Sequential mutation of an antibody Fv against a DUF5659 domain-containing protein

The target was a DUF5659 domain-containing protein from Lachnospiraceae.

Target sequence: MVSSNITGKKYDPASVAYIANIKQSYLYLRNNANLLDILYTNTKSGSLVFVFEKNDQLKELYELWNRHELV

Starting Fv, with HC and LC each numbered sequentially from its own first residue: VH: EVQLVESGGGLVKPGGSLRLSCAASGFTFSNYSMNWVRQAPGKGLEWVGRIGSKSDGSPTDYAAPVKGRFTISRDDSKNTLYLQMNSLKSEDTAVYYCTTRVGNEEEGRLSDYWGQGTLVTVSS VL: QSVLTQPPSVSGAPGQRVTISCTGSSSKIKPSSLVYWYQQLPGTAPKLIIYGNANRPSGVPDRFSASKSGPSASLAITGLQAEDEADYYCQSGGKKNYKGYVFGTGTKVTVL

The predicted pose of the binder on its target:
């Protein structure tokens, strides 16, 4: 279990979805996905990673995103 | 203005085959998933299947009653969706619609578009 | 049976409010997390009036509203008008990774 300094929420880092795509993350948030954390990666370019709870809602949002139907 | 126009419906005997077309215009056809939905006379709506966008490799998914008998394809150079129906049964009698959902990023809203439908009658 | 259950019909006088429920027909058949609603006027193709549980496409008047509470979804029409007389269908994602559409049984709205 880790605690987020961004959201104050606790989560298991092995049981979540990590989303680096900013548009996908925005659309997930617009559709009430449960945001658990935001990480700054120390990779070559540096980027934000949005951490979401894996649940049935997120699975459906993922399918809609893949079909280009998520708004 | 988005338009979807189905064609190719008609009367066919059980065991026969029929190919439906859906001509699309007014949007970038290759970017969107396309669905077939049917409605038996006096009955409710039933999803038949979907084909995904060109960039996703055009994956197909089918409802169980038609899997193995129906094939969805698309020709993005002609902005046309197809439904090949084989081994037709009387329970396939319906109006067949092509339909898609289109997002409007400026408004953050979704709209849908449907054709007028084409009637397929499977009768001996 | 893999369908969502709706009442077969509802009716109201002009100006009244009607509601249409959309529920599972068994423990394995329930609305998914996101529910859509369609209006089908006589002799026409369906038209999306609600998406993502409660959102309206452009051009759909705000007298159409919807909500979802757990396994139940509901469409409400307030200020009922003669042109609202139509068939209404709910729709949710299919069981296999939400790839298919599962439609409700349909509800005929009659304006008295």
């Amino acid at each position: 279990m880790v605690s987020s300094n961004i959201t104050g929420k606790k989560y298991d880092p092995a049981s979540v979805a990590y989303i680096a795509n900013i548009k996908q993350s925005y659309l997930y948030l617009r559709n009430n996905a449960n945001l658990l954390d935001i990480l700054y990666t120390n990779t070559k370019s540096g980027s934000l990673v949005f951490v979401f709870e894996k649940n049935d809602q997120l699975k459906e949002l993922y399918e809609l995103w893949n079909r280009h139907e998520l708004v | 203005e988005v338009q979807l126009v189905e064609s190719g419906g008609g009367l066919v005997k059980p065991g026969g085959s029929l190919r439906l077309s859906c001509a699309a215009s007014g949007f970038t056809f290759s970017n969107y998933s396309m669905n077939w939905v049917r409605q038996a006379p006096g009955k409710g709506l039933e999803w038949v299947g979907r084909i995904g966008s060109k960039s996703d490799g055009s994956p197909t998914d089918y409802a169980a009653p038609v899997k193995g008998r129906f094939t969805i394809s698309r020709d993005d150079s002609k902005n046309t969706l197809y439904l090949q129906m084989n081994s037709l049964k009387s329970e396939d009698t319906a109006v067949y619609y092509c339909t898609t959902r289109v997002g409007n990023e400026e408004e953050g809203r979704l709209s849908d578009y449907w054709g007028q439908g084409t009637l397929v009658t499977v009768s001996s | 049976q893999s369908v969502l259950t709706q009442p077969p019909s509802v009716s109201g006088a002009p100006g009244q409010r009607v509601t249409i429920s959309c529920t599972g027909s068994s423990s394995k058949i329930k609305p998914s997390s996101l529910v859509y609603w369609y209006q089908q006027l006589p002799g026409t193709a369906p038209k999306l009036i609600i998406y993502g549980n409660a959102n309206r496409p452009s051009g759909v008047p705000d007298r159409f509203s919807a909500s979802k509470s757990g396994p139940s979804a509901s469409l409400a029409i307030t200020g009922l008008q003669a042109e609202d007389e139509a068939d209404y269908y709910c729709q949710s994602g299919g069981k296999k990774n939400y790839k298919g559409y599962v439609f409700g049984t349909g509800t005929k709205v009659t304006v008295l």

The structures, rankings and effects described here were all computed by a structure prediction model, not measured, and real binding may differ.

1. The first candidate carried three mutations: S to W at position 33 of HC (CDR-H1), and S to Y at position 33 and Y to W at position 36 of LC (both CDR-L1). It ranked about level with the starting design, which remained the incumbent. HC S33 had made only slight contact with the target's R67 and E69, whereas W33 packed against R67. LC Y33 kept the backbone hydrogen bond to E60 and widened the packing from Q57 to D56. LC W36 stayed marginal, and the unchanged LC Y101 gained a hydrogen bond to E69. The contacts do not explain why these additions brought no improvement.

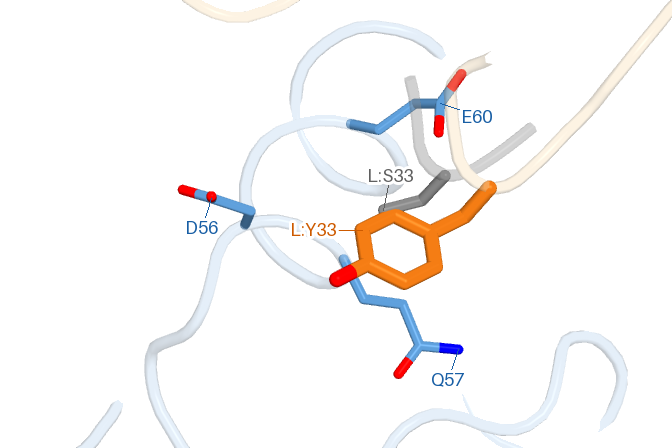
LC S to Y at position 33 (old side chain gray, new one orange), with target residues D56, Q57 and E60 in blue. These views use one predicted model apiece and draw its polar contacts as dashes; the text counts only contacts that most of the models share.

2. Two HC mutations came next: S to V at position 33 (CDR-H1) and D to N at position 56 (CDR-H2). This candidate ranked far worse, so the incumbent stood. D56 had hydrogen-bonded to the target's H68, while S33 had contributed little. The model reached no trustworthy placement for the variant, so its new contacts cannot be read, and neither mutation can be singled out.

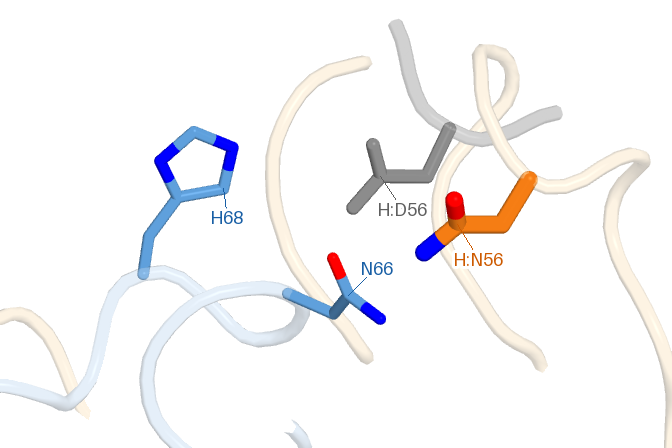
HC D to N at position 56, with target residues N66 and H68.

3. The next candidate combined S to T at position 53 of HC (CDR-H2) with Y to V at position 98 of LC (CDR-L3). It ranked worse and was set aside. HC S53 had no steady contact to lose. LC Y98, by contrast, had packed against the target's K59, E60 and E63 and formed a backbone hydrogen bond to R67. Valine is smaller and has no aromatic ring, so lost packing may have contributed, although the variant's placement was too uncertain to show it.

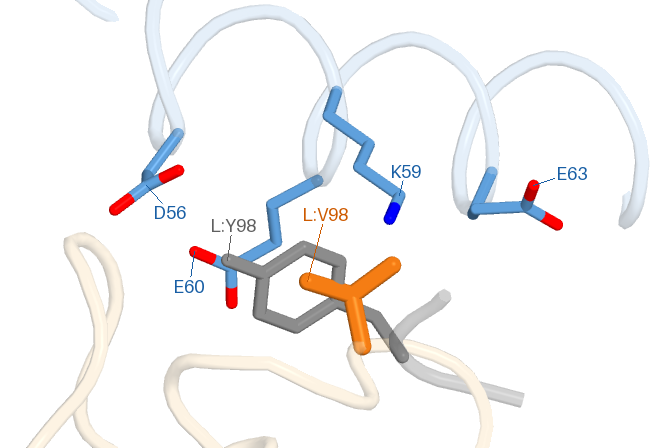
LC Y to V at position 98, with target residues D56, K59, E60 and E63.

4. Here HC received S to A at position 53 (CDR-H2) and R to G at position 101 (CDR-H3). The result ranked worse than the incumbent, which was kept. R101 had packed against the target's E69 and formed a salt bridge with it, despite lying close to the like-charged R67. Glycine has no side chain with which to make that salt bridge, a probable part of the loss. The variant's own contacts were not predicted with confidence.

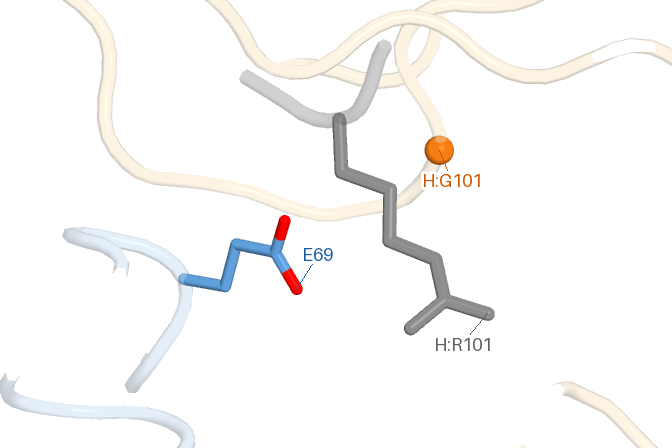
HC R to G at position 101, with target residue E69.

5. D to N at position 56 of HC (CDR-H2) returned, now paired with L to F at position 34 of LC (CDR-L1). The pair ranked better and became the new incumbent. HC N56 gave up the bond to H68, and its side chain instead hydrogen-bonded to the backbone of the target's N66. LC L34 had packed on E60 and L61; F34 reached N31, Q57, E60, L61 and L64 while keeping the backbone hydrogen bond to E60. The larger aromatic side chain probably filled this patch more fully, but the separate effects of the two mutations were not isolated.

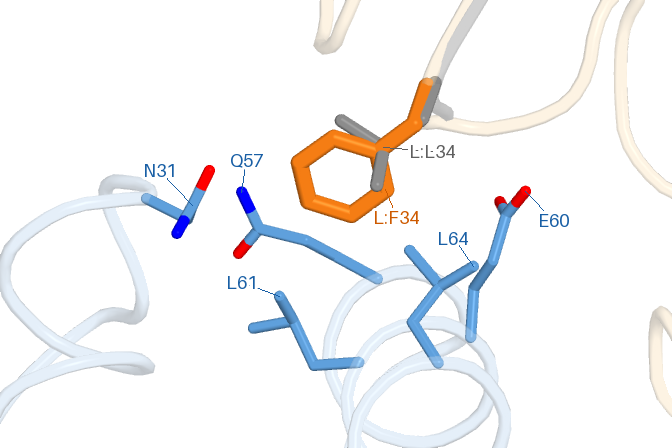
LC L to F at position 34, with target residues N31, Q57, E60, L61 and L64.

6. Three mutations were then tried on the new incumbent: S to V at position 33 (CDR-H1) and S to D at position 53 (CDR-H2) of HC, and Y to P at position 98 of LC (CDR-L3). The candidate ranked far worse and was not carried forward. HC V33 packed on the target's R67, and D53 only grazed N66. LC P98 lost the tyrosine's packing on D56, K59 and E60 and its backbone bond to R67. The binder also shifted, costing LC S32 and S33 their hydrogen bonds to E60. Proline's small, non-aromatic side chain was probably a poor substitute for tyrosine.

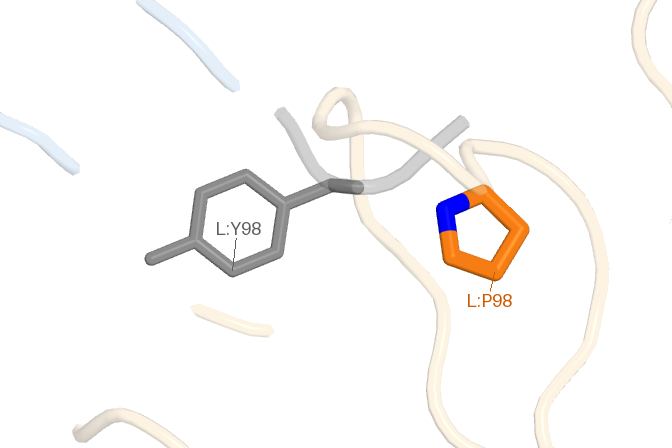
LC Y to P at position 98, with the old binder laid onto the new pose and no target residue close enough to be drawn.

7. The following candidate changed LC alone: S to R at position 33 (CDR-L1), with Y to H at position 98 and Y to D at position 101 (both CDR-L3). It ranked worse, leaving the incumbent in place. S33 had contacted the target's Q57 and E60 through packing and hydrogen bonds; R33 made only light contact with E60. H98 touched D56, K59 and E63 weakly, perhaps because its ring is smaller than tyrosine's, and D101 made no steady contact. HC Y32 and S33 gained packing on H68 and R67 respectively, without rescuing the ranking.

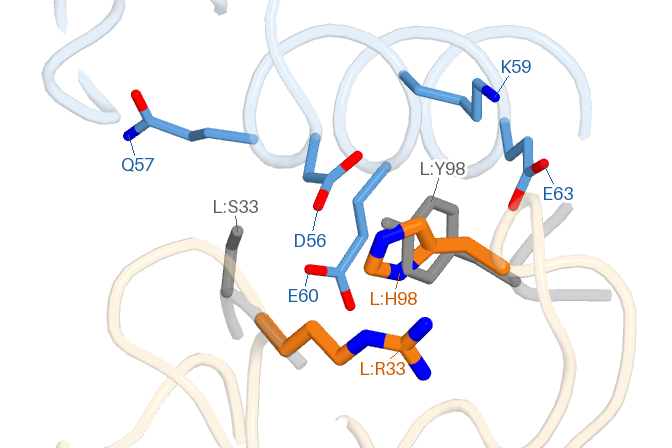
LC Y to H at position 98 and S to R at position 33, with target residues D56, Q57, K59, E60 and E63.

8. Attention moved to HC, with S to D at position 53 (CDR-H2), V to R at position 102 and N to D at position 104 (both CDR-H3). This candidate ranked better and replaced the incumbent. D53 hydrogen-bonded to the target's H68, R102 packed on the same residue, and the neighboring G103 formed a backbone-to-backbone hydrogen bond with it. D104 had only a slight contact with V71, and HC L110 lost its packing there. Polar and charged side chains plausibly suited the exposed histidine, though the three mutations were not tested separately.

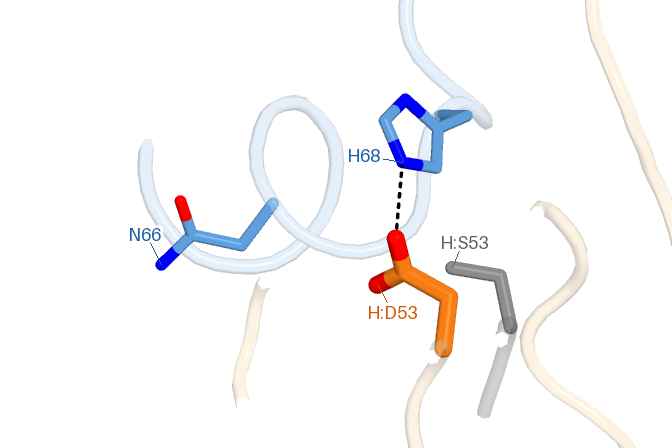
HC S to D at position 53, with target residues N66 and H68.

9. Two CDR-L3 mutations followed in LC: Y to S at position 98 and Y to F at position 101. The pair ranked far worse, and the incumbent was retained. S98 kept only faint contact with the target's K59 and E63. F101 lost the hydrogen bond that Y101 had made to E69, as expected of a side chain without a hydroxyl. Contacts elsewhere went too: HC D53 and R102 with H68, and the salt bridge between LC K99 and E63.

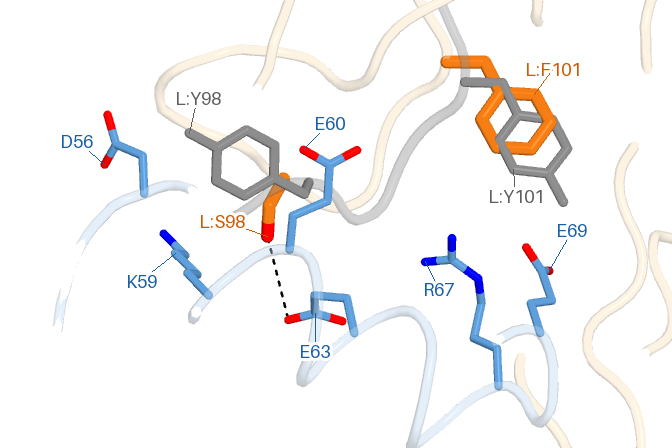
LC Y to S at position 98 and Y to F at position 101, with target residues D56, K59, E60, E63, R67 and E69.

10. This candidate paired R to K at position 50 of HC (CDR-H2) with Y to M at position 101 of LC (CDR-L3). Again the ranking was far worse, and the incumbent stayed. HC R50 had packed on the target's R67 despite their like charges; K50 hardly met it. Lysine keeps the positive charge but lacks arginine's broad, flat end group, which may be why the packing was lost. LC M101 could not replace the hydrogen bond to E69, and the HC D53 and R102 contacts with H68 also disappeared.

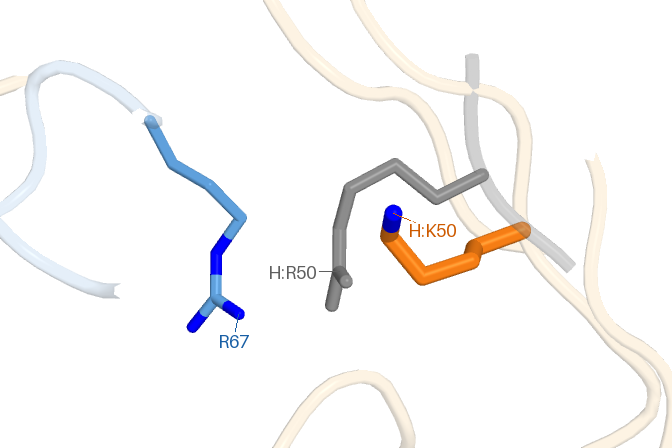
HC R to K at position 50, with target residue R67.

11. Next came R to I at position 102 of HC (CDR-H3) and Y to E at position 101 of LC (CDR-L3). Together they ranked worse, so neither was adopted. HC I102 lost the arginine's packing on the target's H68, probably because its side chain is shorter. LC E101 exchanged the hydrogen bond to E69 for a salt bridge with R67, a sensible pairing of charges that did not compensate. HC D53 also lost its bond to H68, and LC Y98 its backbone bond to R67.

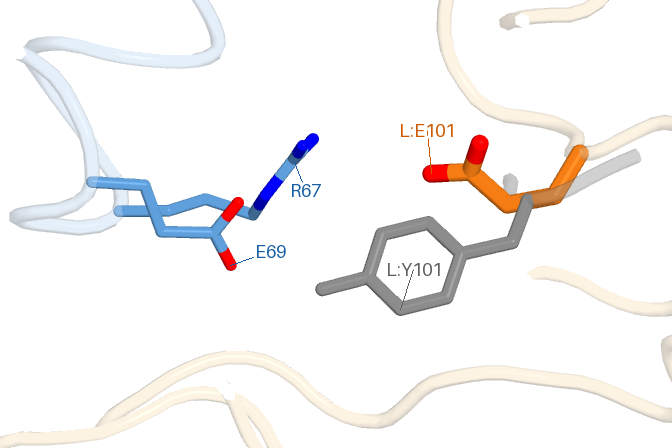
LC Y to E at position 101, with target residues R67 and E69.

12. Two lysines were introduced in CDR-H2 of HC: R to K at position 50 and D to K at position 53. The candidate ranked far worse than the incumbent, which was kept. K50 lost its packing on the target's R67 and only brushed E63. K53 still hydrogen-bonded to H68 and even packed on it, so that contact alone was not enough. HC N56, HC R102 and LC Y101 lost their contacts with N66, H68 and E69. As before, lysine seemed unable to stand in for arginine at position 50.

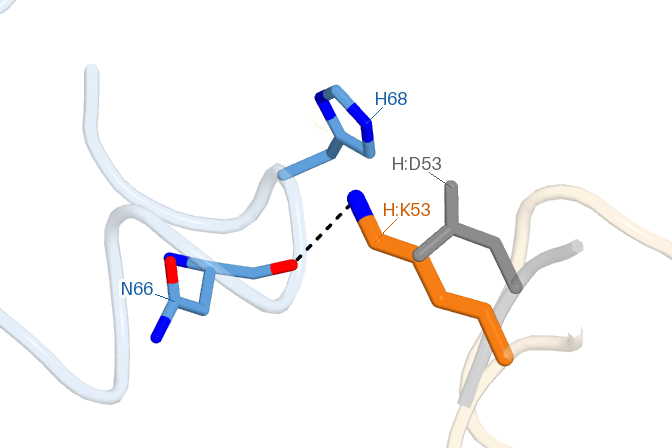
HC D to K at position 53, with target residues N66 and H68.

13. S to V at position 33 (CDR-H1) appeared again in HC, this time with G to Y at position 52 (CDR-H2). The candidate ranked better and became the incumbent. Position 33 packed on the target's R67 both before and after the change. G52 had made no steady contact, whereas Y52 packed on R67, its large aromatic ring probably adding surface there. The gain belongs to the pair, since neither mutation was tested alone.

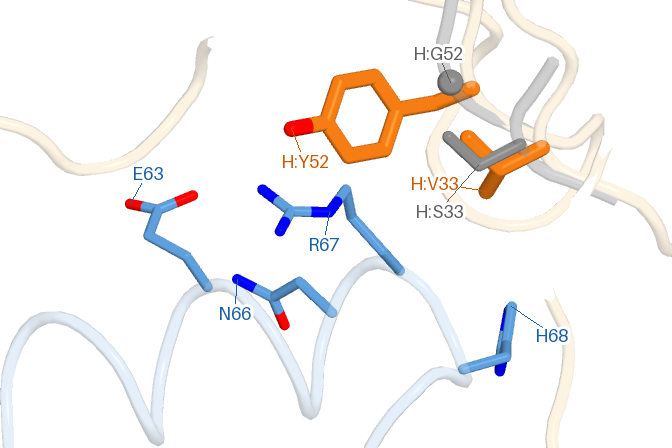
HC S to V at position 33 and G to Y at position 52, with target residues E63, N66, R67 and H68.

14. CDR-L1 of LC was then altered at adjacent positions, S to Q at 33 and F to S at 34. The outcome ranked far worse, and the incumbent was unchanged. Q33 lost the packing on the target's Q57 and the backbone hydrogen bond to E60. S34 abandoned the whole patch around N31, Q57, E60, L61 and L64, touching only A14 in a different pose. Serine is probably too small and polar to replace phenylalanine there.

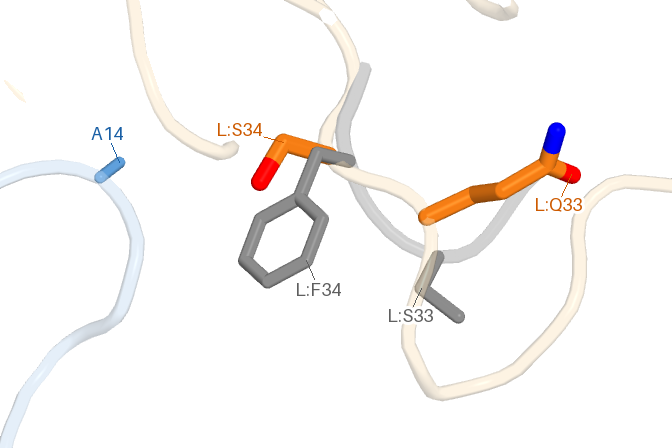
LC F to S at position 34 and S to Q at position 33, with the old binder laid onto the new pose and target residue A14 drawn.

15. Three mutations made up this candidate: V to S at position 33 of HC (CDR-H1), and S to N at position 33 and F to I at position 34 of LC (CDR-L1). It ranked worse and was dropped. HC S33 made only light contact with the target's R67. LC N33 kept its earlier contacts and added a hydrogen bond to E60, but I34 packed only on E60 and L64, plausibly because it is smaller than phenylalanine. New contacts from HC R50 and Y52 to E63 did not offset the losses.

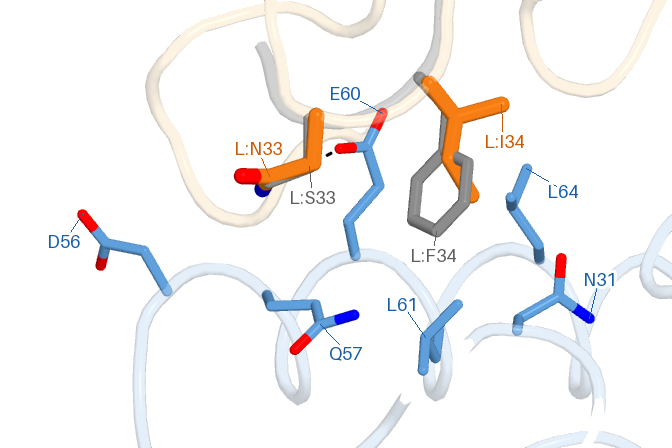
LC F to I at position 34 and S to N at position 33, with target residues N31, D56, Q57, E60, L61 and L64.

16. E to Q at position 105 of HC (CDR-H3) was combined with S to A at position 33 of LC (CDR-L1). This ranked far worse, and the incumbent stood. HC E105 had formed a salt bridge with the target's K23, which neutral glutamine cannot do; that may account for part of the drop. LC S33 had packed on Q57 and bonded to E60 through its backbone. No reliable pose emerged, so the shares of the two mutations remain unknown.

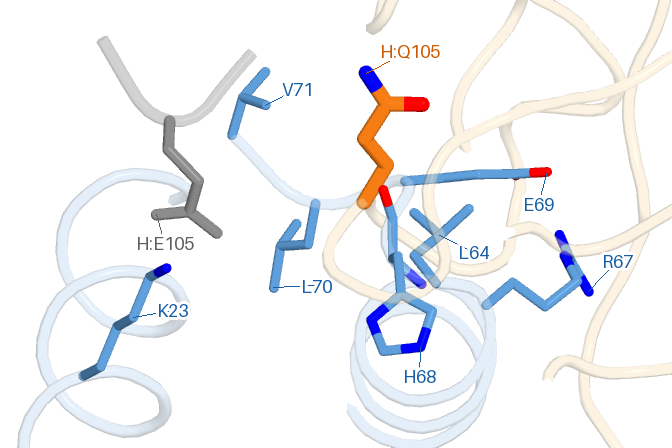
HC E to Q at position 105, laid onto the earlier design's pose, with target residues K23, L64, R67, H68, E69, L70 and V71.

17. In CDR-H3 of HC, R became K at position 101 and M at position 102, while in CDR-L3 of LC, Y became F at position 98. The candidate ranked far worse and was rejected. HC K101 still packed on the target's E69 but lost the salt bridge, and M102 lost contact with H68. LC F98 kept the tyrosine's packing and its backbone bond to R67, losing only the hydrogen bond to D56, as expected without a hydroxyl. HC L110 gained packing on V71, to no overall benefit.

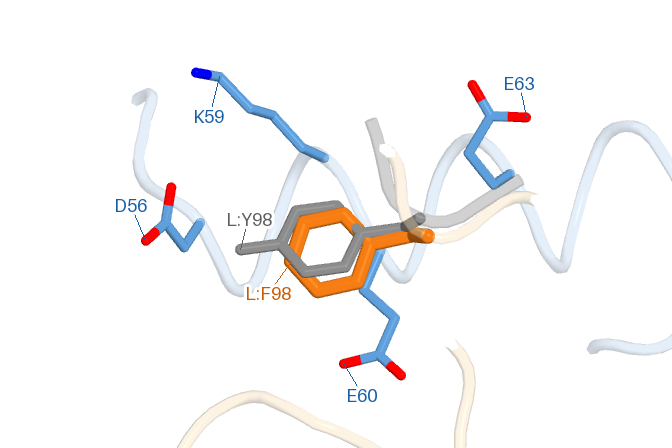
LC Y to F at position 98, with target residues D56, K59, E60 and E63.

18. Another candidate joined N to L at position 31 (CDR-H1) and R to E at position 50 (CDR-H2) of HC to Y to V at position 36 of LC (CDR-L1). It ranked far worse, and the incumbent held. HC N31 and LC Y36 had made only slight contacts, with the target's H68 and L64, whereas HC R50 had packed on R67. Glutamate might have been expected to attract R67, but no dependable pose was predicted, so the contacts do not explain the failure.

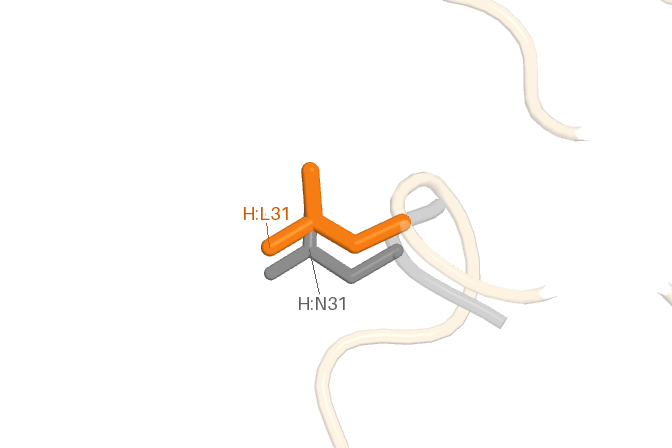
HC N to L at position 31, laid onto the earlier design's pose, with no target residue close enough to be drawn.

The best design overall was therefore the candidate of paragraph 13, which ranked far better than the start, with a predicted interface of moderate confidence.

Final Fv: VH: EVQLVESGGGLVKPGGSLRLSCAASGFTFSNYVMNWVRQAPGKGLEWVGRIYDKSNGSPTDYAAPVKGRFTISRDDSKNTLYLQMNSLKSEDTAVYYCTTRRGDEEEGRLSDYWGQGTLVTVSS VL: QSVLTQPPSVSGAPGQRVTISCTGSSSKIKPSSFVYWYQQLPGTAPKLIIYGNANRPSGVPDRFSASKSGPSASLAITGLQAEDEADYYCQSGGKKNYKGYVFGTGTKVTVL

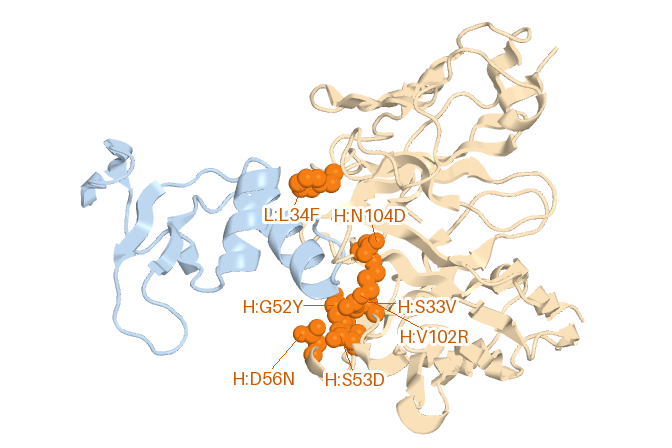
The whole final complex, with the target in pale blue, the binder in pale orange and the side chains that differ from the start as orange spheres.

What this target wants from a binder

The predictions favored a binder that packs on the target's helix and matches the charges at its edges. At LC position 34, a large aromatic side chain suited the patch from N31 to L64; the smaller replacements I and S appeared only in losing combinations. At LC position 33, small S was retained: Y was neutral in company, while R, Q, N and A all came in candidates that ranked lower. LC positions 98 and 101 favored Y, whose ring and hydroxyl served D56, K59, E60 and E69.

On HC, position 50 favored R against the target's R67, and both K and E there accompanied large losses. Y at position 52 and V at position 33 added or kept packing on R67, but were credited only as a pair. For H68, D at position 53 and R at position 102 were favored, again without being isolated. Positions 101 and 105 favored R and E, positioned for salt bridges with E69 and K23. The changes to avoid were those that shrank the aromatic contacts or removed these charges, though most were tested in combination, so the blame for any single one remains provisional.